Editing a minibinder against a Sphingomicrobium GFA family protein

The target is a GFA family protein from Sphingomicrobium, possibly a single domain of it.

Target sequence: MTTEAKRRGRCACGKVEVEVTGAPIITHACHCSYCQRESGSAFGLNCLYEAGRVAITGPVETVVTGSESGKDQWILRCKHCHVAVSGHYHHTREKIHFVRAGVLGDRTVRPDCHIHASAKMDWVGLDPDIPAFEGFYDARTFWTDEQMARWKAAAKGE

Starting binder: MRRMSPESREILRALRRAGRENDLEALEATEDQILDMAATGRHDDEVDELLELLERFMREYEERN

Structure prediction before any mutation:
Amino acid sequence: MTTEAKRRGRCACGKVEVEVTGAPIITHACHCSYCQRESGSAFGLNCLYEAGRVAITGPVETVVTGSESGKDQWILRCKHCHVAVSGHYHHTREKIHFVRAGVLGDRTVRPDCHIHASAKMDWVGLDPDIPAFEGFYDARTFWTDEQMARWKAAAKGE
Amino acid sequence: MRRMSPESREILRALRRAGRENDLEALEATEDQILDMAATGRHDDEVDELLELLERFMREYEERN
Repeated sequence: MTTEAKRRGRCACGKVEVEVTGAPIITHACHCSYCQRESGSAFGLNCLYEAGRVAITGPVETVVTGSESGKDQWILRCKHCHVAVSGHYHHTREKIHFVRAGVLGDRTVRPDCHIHASAKMDWVGLDPDIPAFEGFYDARTFWTDEQMARWKAAAKGE
Repeated sequence: MRRMSPESREILRALRRAGRENDLEALEATEDQILDMAATGRHDDEVDELLELLERFMREYEERN
């Protein structure tokens, strides 16, 4: 029997630590204007995990903010350096973490797809082997059965 | 009130029936349908309304049983 690999990351100042177990459900590169503003970058890169696969320790605060959809998001930030380490979206809230890939310190992270590419910064080139959506995709057709099962189990609190 | 998509209206009808009949299996089946719709990333307001109603019916079921 094998155990799933763990990865450890941190905020910029090191006071908040993040540990994830195994592969994410999916990794998104989101080019929407909200993600650009929130990150101060060309896109947000988020690894989606069930809460049970994520451990966050240290001085974290939760900031409620808006989103591209107009629904609330909950952004977890270090109290000292204010780097966002994770977030939660409206429907699943604390049951799913949108872990900021940059805090994991793993340069091998690669998005499974680009979303909201209609708002992509002009200079950003996309790998042609990675699916890109003008907006969001239909997970019923894009996700594997395993991804969907993981997401639903987490949404139900299992 | 506001028009819902045909998919949302069908789920709403099933959900209301499950609530009236106090039918846990049907409530759980409609939960699965709502989550399928939520996974599309579309109809967020409709998903919110359906989830709120489901939570109410689940709470009512637990109080009666």

All structures and binding outcomes here are predictions, with no measured affinities behind them.

1. The starting binder is the first template, the best design so far. Its Asp45 forms a salt bridge with target Lys71, and its Val47 packs against target His91. What do Asp45Phe and Val47Met do? Result: Computed binding goes down, and no reliable pose emerges. Lost charge pairing or added bulk could be responsible.

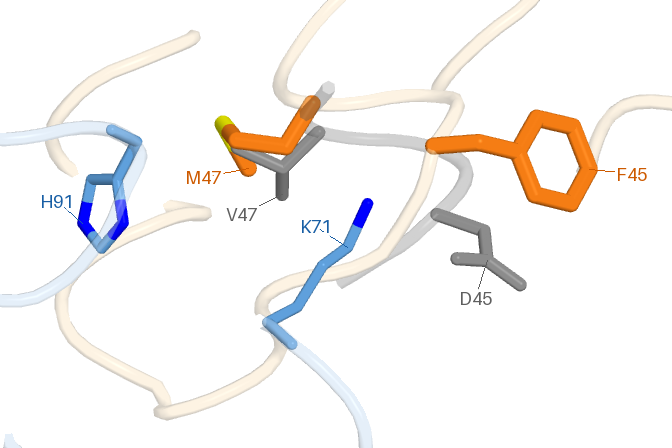
Asp45Phe and Val47Met beside target Lys71 and His91, with old side chains gray, new ones orange and target residues blue. These views use one predicted model apiece and draw its polar contacts as dashes; the discussion ignores those that don't recur across predictions.

2. Binder Glu7, Asp36 and Arg42 form salt bridges with target Arg140, Lys152 and Asp138, respectively. How do Glu7Phe, Asp36Asn and Arg42Lys fare? Result: The design is far less likely to bind, by the model, and its placement is uncertain. Removing acids that face positive target residues is a plausible cause.

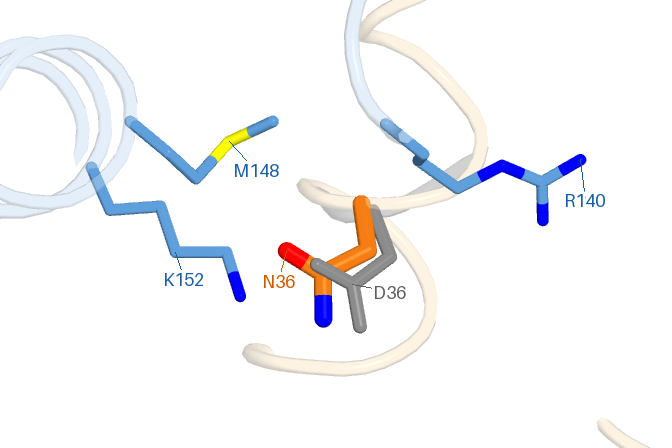
Asp36Asn, overlaid on the template's pose, with target Arg140, Met148 and Lys152.

3. Binder Asp32 pairs with target Lys152 and Lys156, and Asp45 with target Lys71. What follows from Asp32Glu and Asp45Arg? Result: Computed binding is about level, so the template stays. Glu32 keeps both salt bridges, Arg45 finds no steady partner, and binder Ala38 gains contact with target Trp151. The bridge from position 45 seems dispensable here.

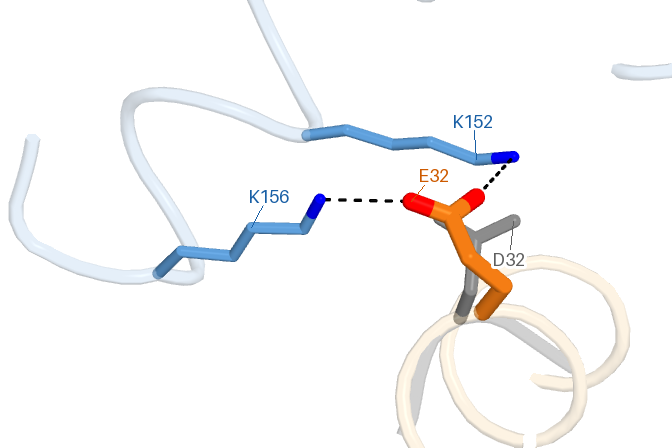
Asp32Glu with target Lys152 and Lys156.

4. Binder Glu7 pairs with target Arg140 and Asp36 with target Lys152, while Asp44 rests on target His91. What about Glu7Asp, Asp36Ala and Asp44Asn? Result: The design is predicted to bind more weakly, with no dependable pose. Shortening one acid and removing two others may reduce attraction to the target's basic residues.

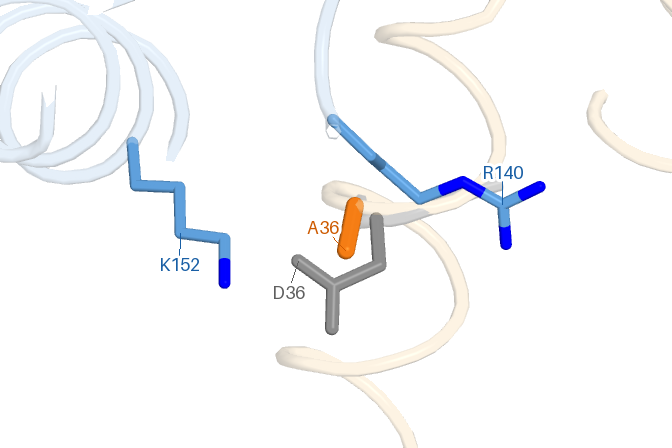
Asp36Ala, overlaid on the template's pose, with target Arg140 and Lys152.

5. Binder Leu35 packs against target Trp151, Lys152, Ala155 and Lys156. Binder Asp48 pairs with target Lys71 and hydrogen-bonds to target His90 and His91. What do Leu35Glu and Asp48Asn bring? Result: The pair is expected to hurt badly, and the model cannot settle on a pose. Burying a charge at 35 is probably costly, and Asn48 cannot form a salt bridge.

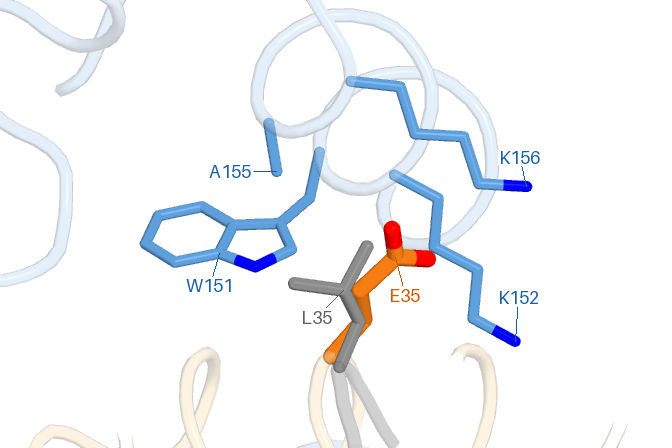
Leu35Glu with target Trp151, Lys152, Ala155 and Lys156.

6. Binder Glu31 lies against target Lys156, Asp32 pairs with target Lys152 and Lys156, and Leu35 packs on that same target helix. How do Glu31Leu, Asp32Gly and Leu35Ala fare? Result: Computed binding falls sharply, leaving no trustworthy pose. The edits remove charge and packing together, and glycine may also loosen the binder's second helix.

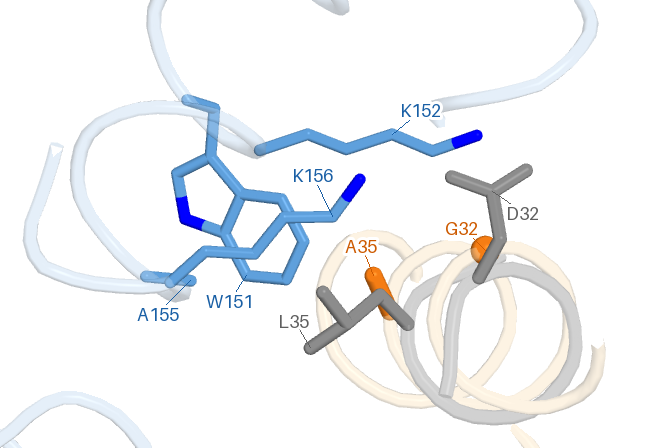
Leu35Ala and Asp32Gly, overlaid on the template's pose, with target Trp151, Lys152, Ala155 and Lys156.

7. Binder Asp44 touches target His91, and Asp48 engages target Lys71, His90 and His91. What happens with Asp44Gln and Asp48Glu? Result: This design is predicted to bind more tightly and becomes the template. Glu48 packs against both histidines and hydrogen-bonds to the His91 backbone, while Gln44 only grazes His91. Binder Ala38 also meets target Trp151. Longer side chains may fit this target loop better, though neither edit is tested alone.

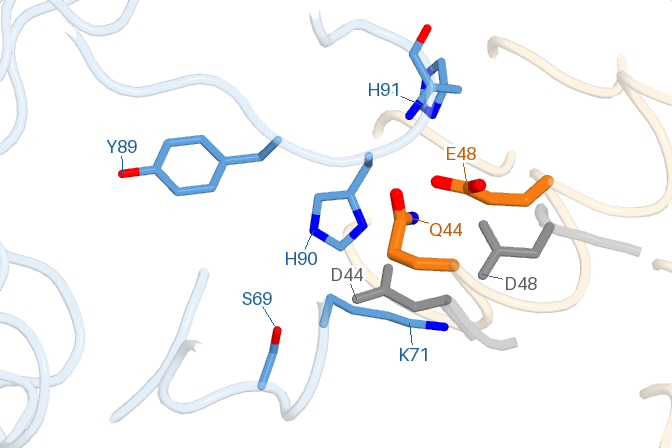
Asp48Glu and Asp44Gln with target Ser69, Lys71, Tyr89, His90 and His91.

8. Binder Leu35 lies along the target helix from Trp151 to Lys156, and Asp36 pairs with target Lys152. What do Leu35Val and Asp36Glu do? Result: The design is expected to be a much weaker binder. Glu36 keeps the salt bridge. Val35 makes a backbone hydrogen bond to target Trp151 but packs only on Lys152 and Ala155, and binder Ala39 loses its backbone bond to target Ala139. Other contacts appear, so these losses do not clearly explain so large a drop.

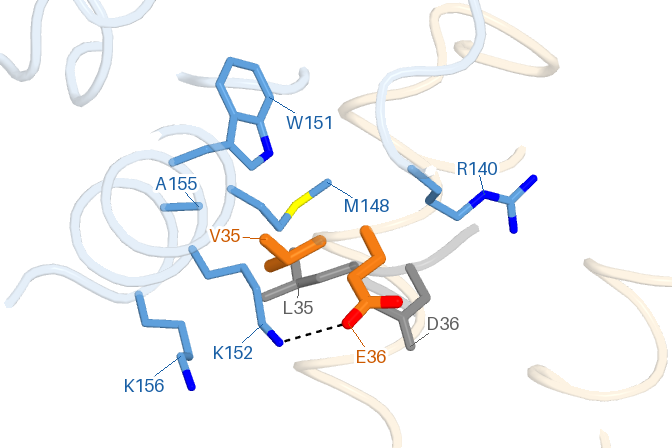
Leu35Val and Asp36Glu with target Arg140, Met148, Trp151, Lys152, Ala155 and Lys156.

9. In the template, Asp32 pairs with target Lys156, Glu48 contacts target His90 and His91, and Leu51 touches target His91. What comes of Asp32Gly, Glu48Lys and Leu51Met? Result: By the model, binding is far less likely, and the pose is unresolved. Asp32's bridge is removed, and Lys48 may be repelled by nearby target Lys71.

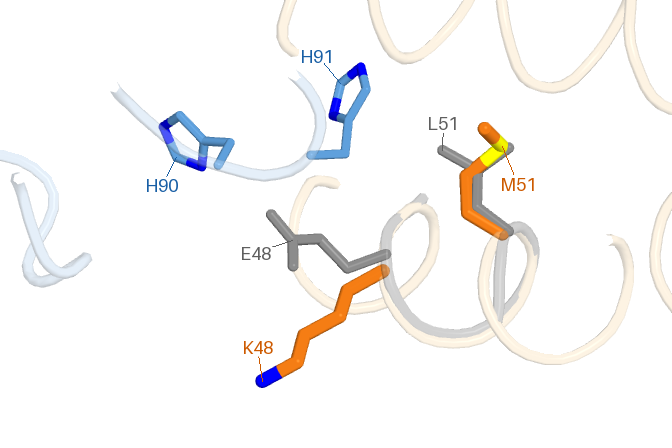
Glu48Lys and Leu51Met, overlaid on the template's pose, with target His90 and His91.

10. Binder Leu35 packs on target Trp151 and its helix, beside the bridge from binder Asp36 to target Lys152. How do Leu35Gln and Asp36Asn fare? Result: Much weaker binding is predicted, without a credible pose. The amides probably replace neither leucine's nonpolar surface nor aspartate's charge.

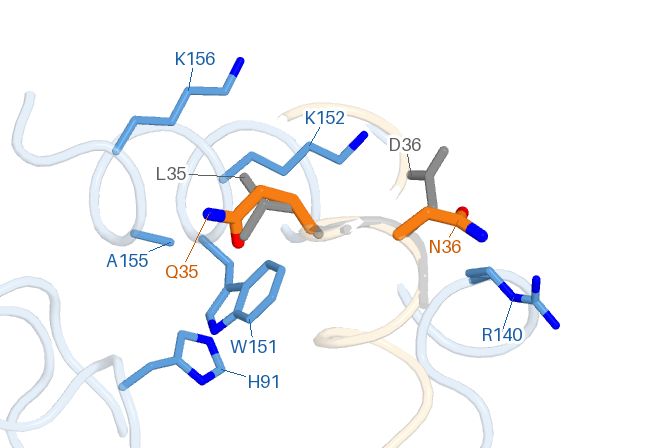
Leu35Gln and Asp36Asn, overlaid on the template's pose, with target His91, Arg140, Trp151, Lys152, Ala155 and Lys156.

11. Binder Glu31 touches target Lys156. Binder Ala39 packs on target Met148 and shares a backbone hydrogen bond with target Ala139. What about Glu31Leu and Ala39Asn? Result: Computed binding drops steeply, and the binder finds no clear position. Polar Asn39 may suit its nonpolar surroundings poorly, although losing Glu31 could also matter.

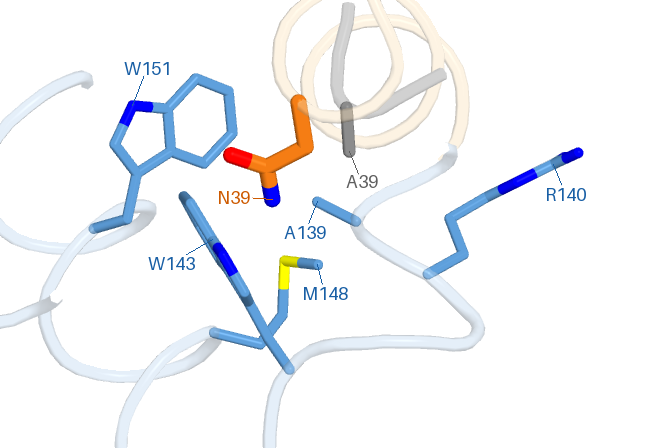
Ala39Asn, overlaid on the template's pose, with target Ala139, Arg140, Trp143, Met148 and Trp151.

12. Binder Asp36 pairs with target Lys152, Ala39 contacts target Ala139 and Met148, and Gly41 brushes target Phe136. What follows from Asp36Ala, Ala39Ile and Gly41His? Result: Predicted binding is essentially unchanged, and the template stays. The pose shifts: Ala36 touches target Arg140, Ile39 meets target His28, Phe136, Trp143 and Trp151, and His41 packs on target Tyr89 and Phe98 with a backbone bond to Ser69. New aromatic packing may offset the lost Asp36 bridge.

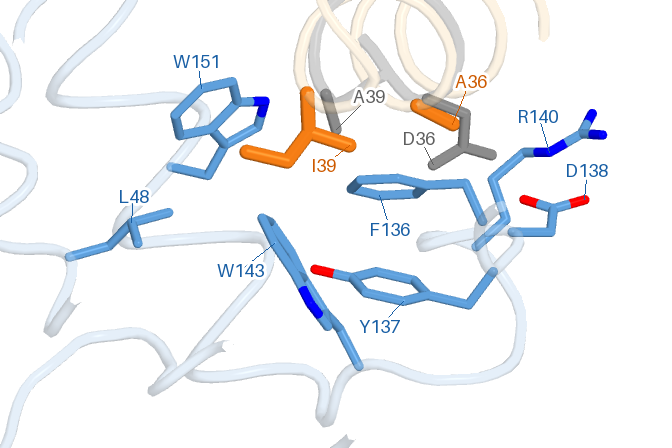
Ala39Ile and Asp36Ala, with the old binder overlaid on the new pose, near target Phe136, Arg140, Trp143 and Trp151.

13. Binder Asp36 pairs with target Lys152, Met37 has no steady partner, and Gly41 skims target Phe136. What do Asp36Glu, Met37Tyr and Gly41Phe bring? Result: Computed binding goes up, making this the template. Phe41 packs among target Phe98, Phe136 and Trp151. Glu36 keeps the bridge and adds packing on target Arg140 and Met148, while Tyr37 hardly reaches Arg140. Filling the aromatic pocket plausibly outweighs the loss of binder Ala39's backbone bond, but the edits share the credit.

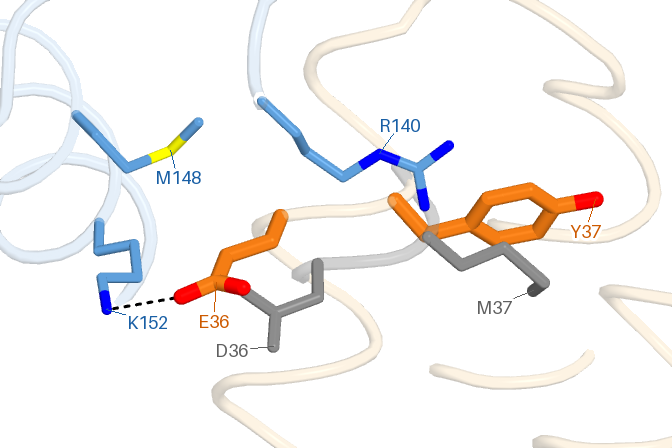
Asp36Glu and Met37Tyr with target Arg140, Met148 and Lys152.

14. Binder Leu35 packs on target Lys152, Ala155 and Lys156, its backbone bonded to target Trp151. Binder Glu46 and Glu55 make no lasting contact. How do Leu35Val, Glu46Asp and Glu55Asp fare? Result: The edits are expected to help and are carried into the template. Val35 keeps leucine's contacts, Asp46 stays free, and Asp55 forms a salt bridge with target Arg93. Binder Phe41 and Ala38 now reach target His91. The new bridge and packing may explain the gain. Val35 and Glu36 fared poorly together in design 8, so their effect seems to depend on context, perhaps on Phe41.

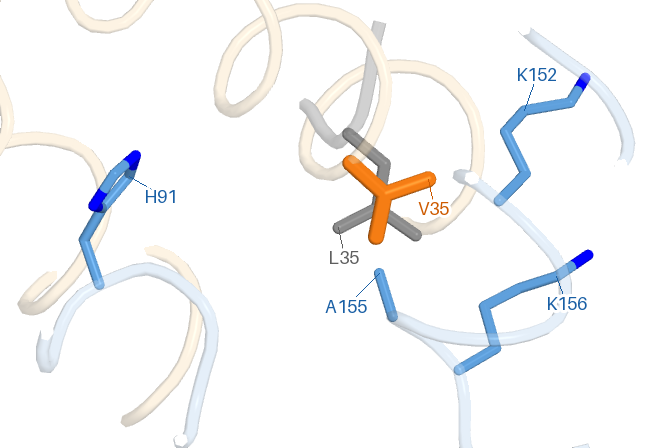
Leu35Val with target His91, Lys152, Ala155 and Lys156.

15. Binder Asp32 pairs with target Lys156, Phe41 sits among target Tyr89, His91, Phe98, Phe136 and Trp151, and Val47 touches target His91. What happens with Asp32Gln, Phe41Tyr and Val47Ile? Result: A far weaker binder is expected, with no reliable pose. The pocket may lack room or a partner for tyrosine's hydroxyl, and Gln32 gives up a charge.

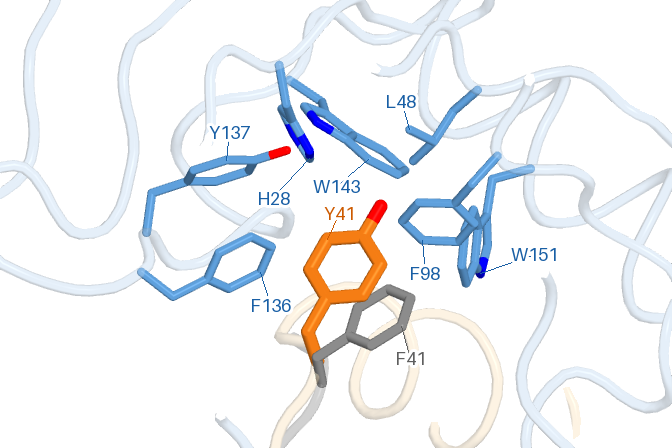
Phe41Tyr, overlaid on the template's pose, with target Phe98, Phe136, Tyr137, Trp143 and Trp151.

16. Binder Tyr37 grazes target Arg140, Ala38 makes a backbone hydrogen bond to target His91, and Leu51 packs on target Arg93. What about Tyr37Val, Ala38Leu and Leu51Asn? Result: The model rates binding much less likely and cannot place the binder firmly. Leu38 may crowd a close approach, while Asn51 sacrifices nonpolar packing.

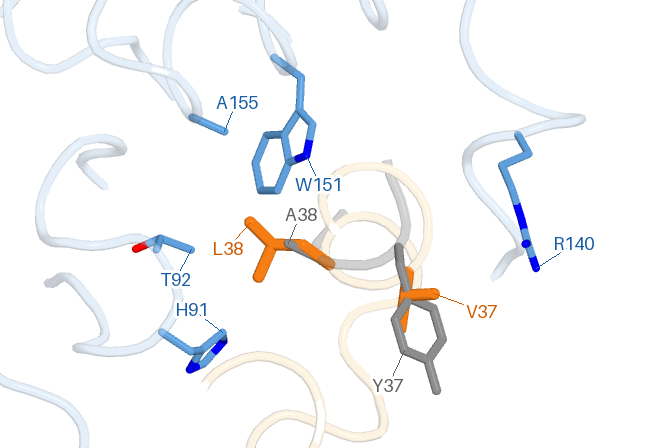
Ala38Leu and Tyr37Val with target His91, Thr92, Arg140, Trp151 and Ala155.

17. Binder Ala38 bonds to target His91, Ala39 packs on target Trp143 and Trp151, and Glu48 pairs with target Lys71 beside His90 and His91. What do Ala38Thr, Ala39Phe and Glu48Ser do? Result: Computed binding goes down a long way. Thr38 hydrogen-bonds to target Trp151, and Phe39 packs widely, from target Ala139 to Lys152. Ser48 holds His91 but loses Lys71, and binder Glu7 loses target Arg140. The extra bulk may displace more useful interactions than it adds.

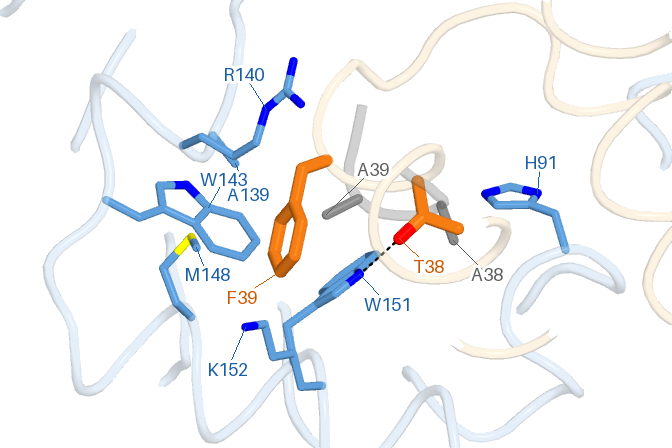
Ala39Phe and Ala38Thr with target His91, Ala139, Arg140, Trp143, Met148, Trp151 and Lys152.

18. Binder Glu36 contacts target Arg140, Met148 and Lys152, and Ala39 touches target Trp143 and Trp151. Binder Gln44 now hydrogen-bonds to target Ser69 and His91. How do Glu36Asp, Ala39Val and Gln44Asp fare? Result: The design is predicted to bind far more weakly, and its pose is uncertain. The shorter acids may fall short of their partners, and branched Val39 may fit this arrangement poorly.

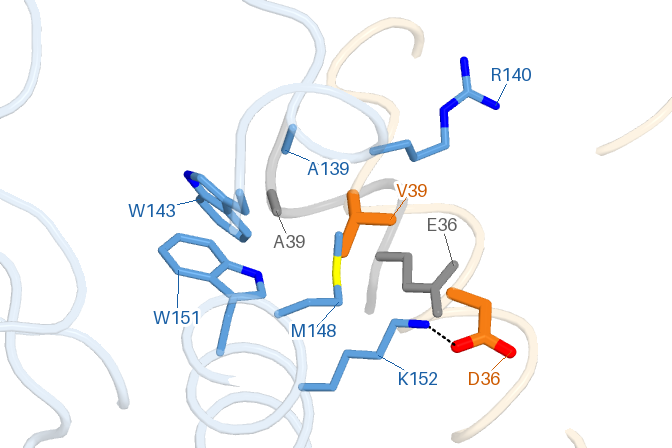
Ala39Val and Glu36Asp, overlaid on the template's pose, with target Ala139, Arg140, Trp143, Met148, Trp151 and Lys152.

Design 14 is the best overall, combining its own edits with those of designs 7 and 13. It is predicted to bind much more tightly than the starting binder, with a confidently modelled interface.

Final binder: MRRMSPESREILRALRRAGRENDLEALEATEDQIVEYAATFRHQDDVEELLELLDRFMREYEERN

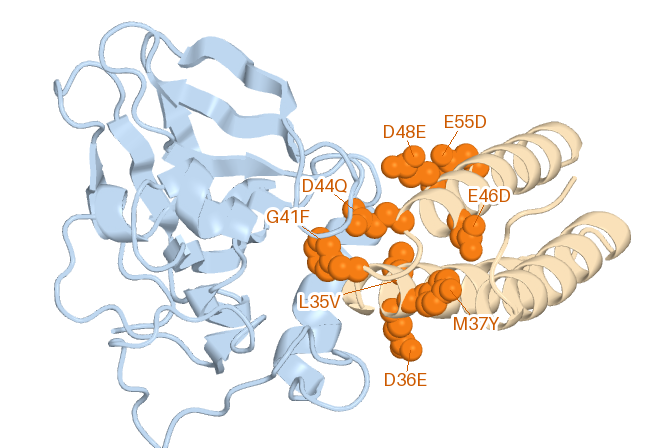
The final complex, with the target pale blue, the binder pale orange and side chains that differ from the start as orange spheres.

What does this target want from a binder? The predictions favor a nonpolar center edged with acids, although grouped edits make each assignment an inference. At the center, binder position 41 suits phenylalanine, set among target Tyr89, His91, Phe98, Phe136 and Trp151. Position 35 suits leucine or, in the final context, valine against the target helix. Alanine fits at 38 and 39, though Ile39 is tolerated in a shifted pose.

Around that center, the predictions favor binder Glu7 facing target Arg140, Glu31 and Asp32 facing Lys156, Glu36 facing Lys152, and Asp55 facing Arg93. Binder Arg42 supplies the opposite charge for target Asp138. Binder Gln44 and Glu48 hold the target loops carrying Ser69, Lys71, His90 and His91, with nonpolar support from binder Val47 and Leu51.

The predictions argue against polar residues or alanine at binder position 35, larger side chains at 38, tyrosine at 41, and removing the acid at 32 or 48. More contact does not by itself mean tighter predicted binding, and an edit that fares poorly in one template may suit another.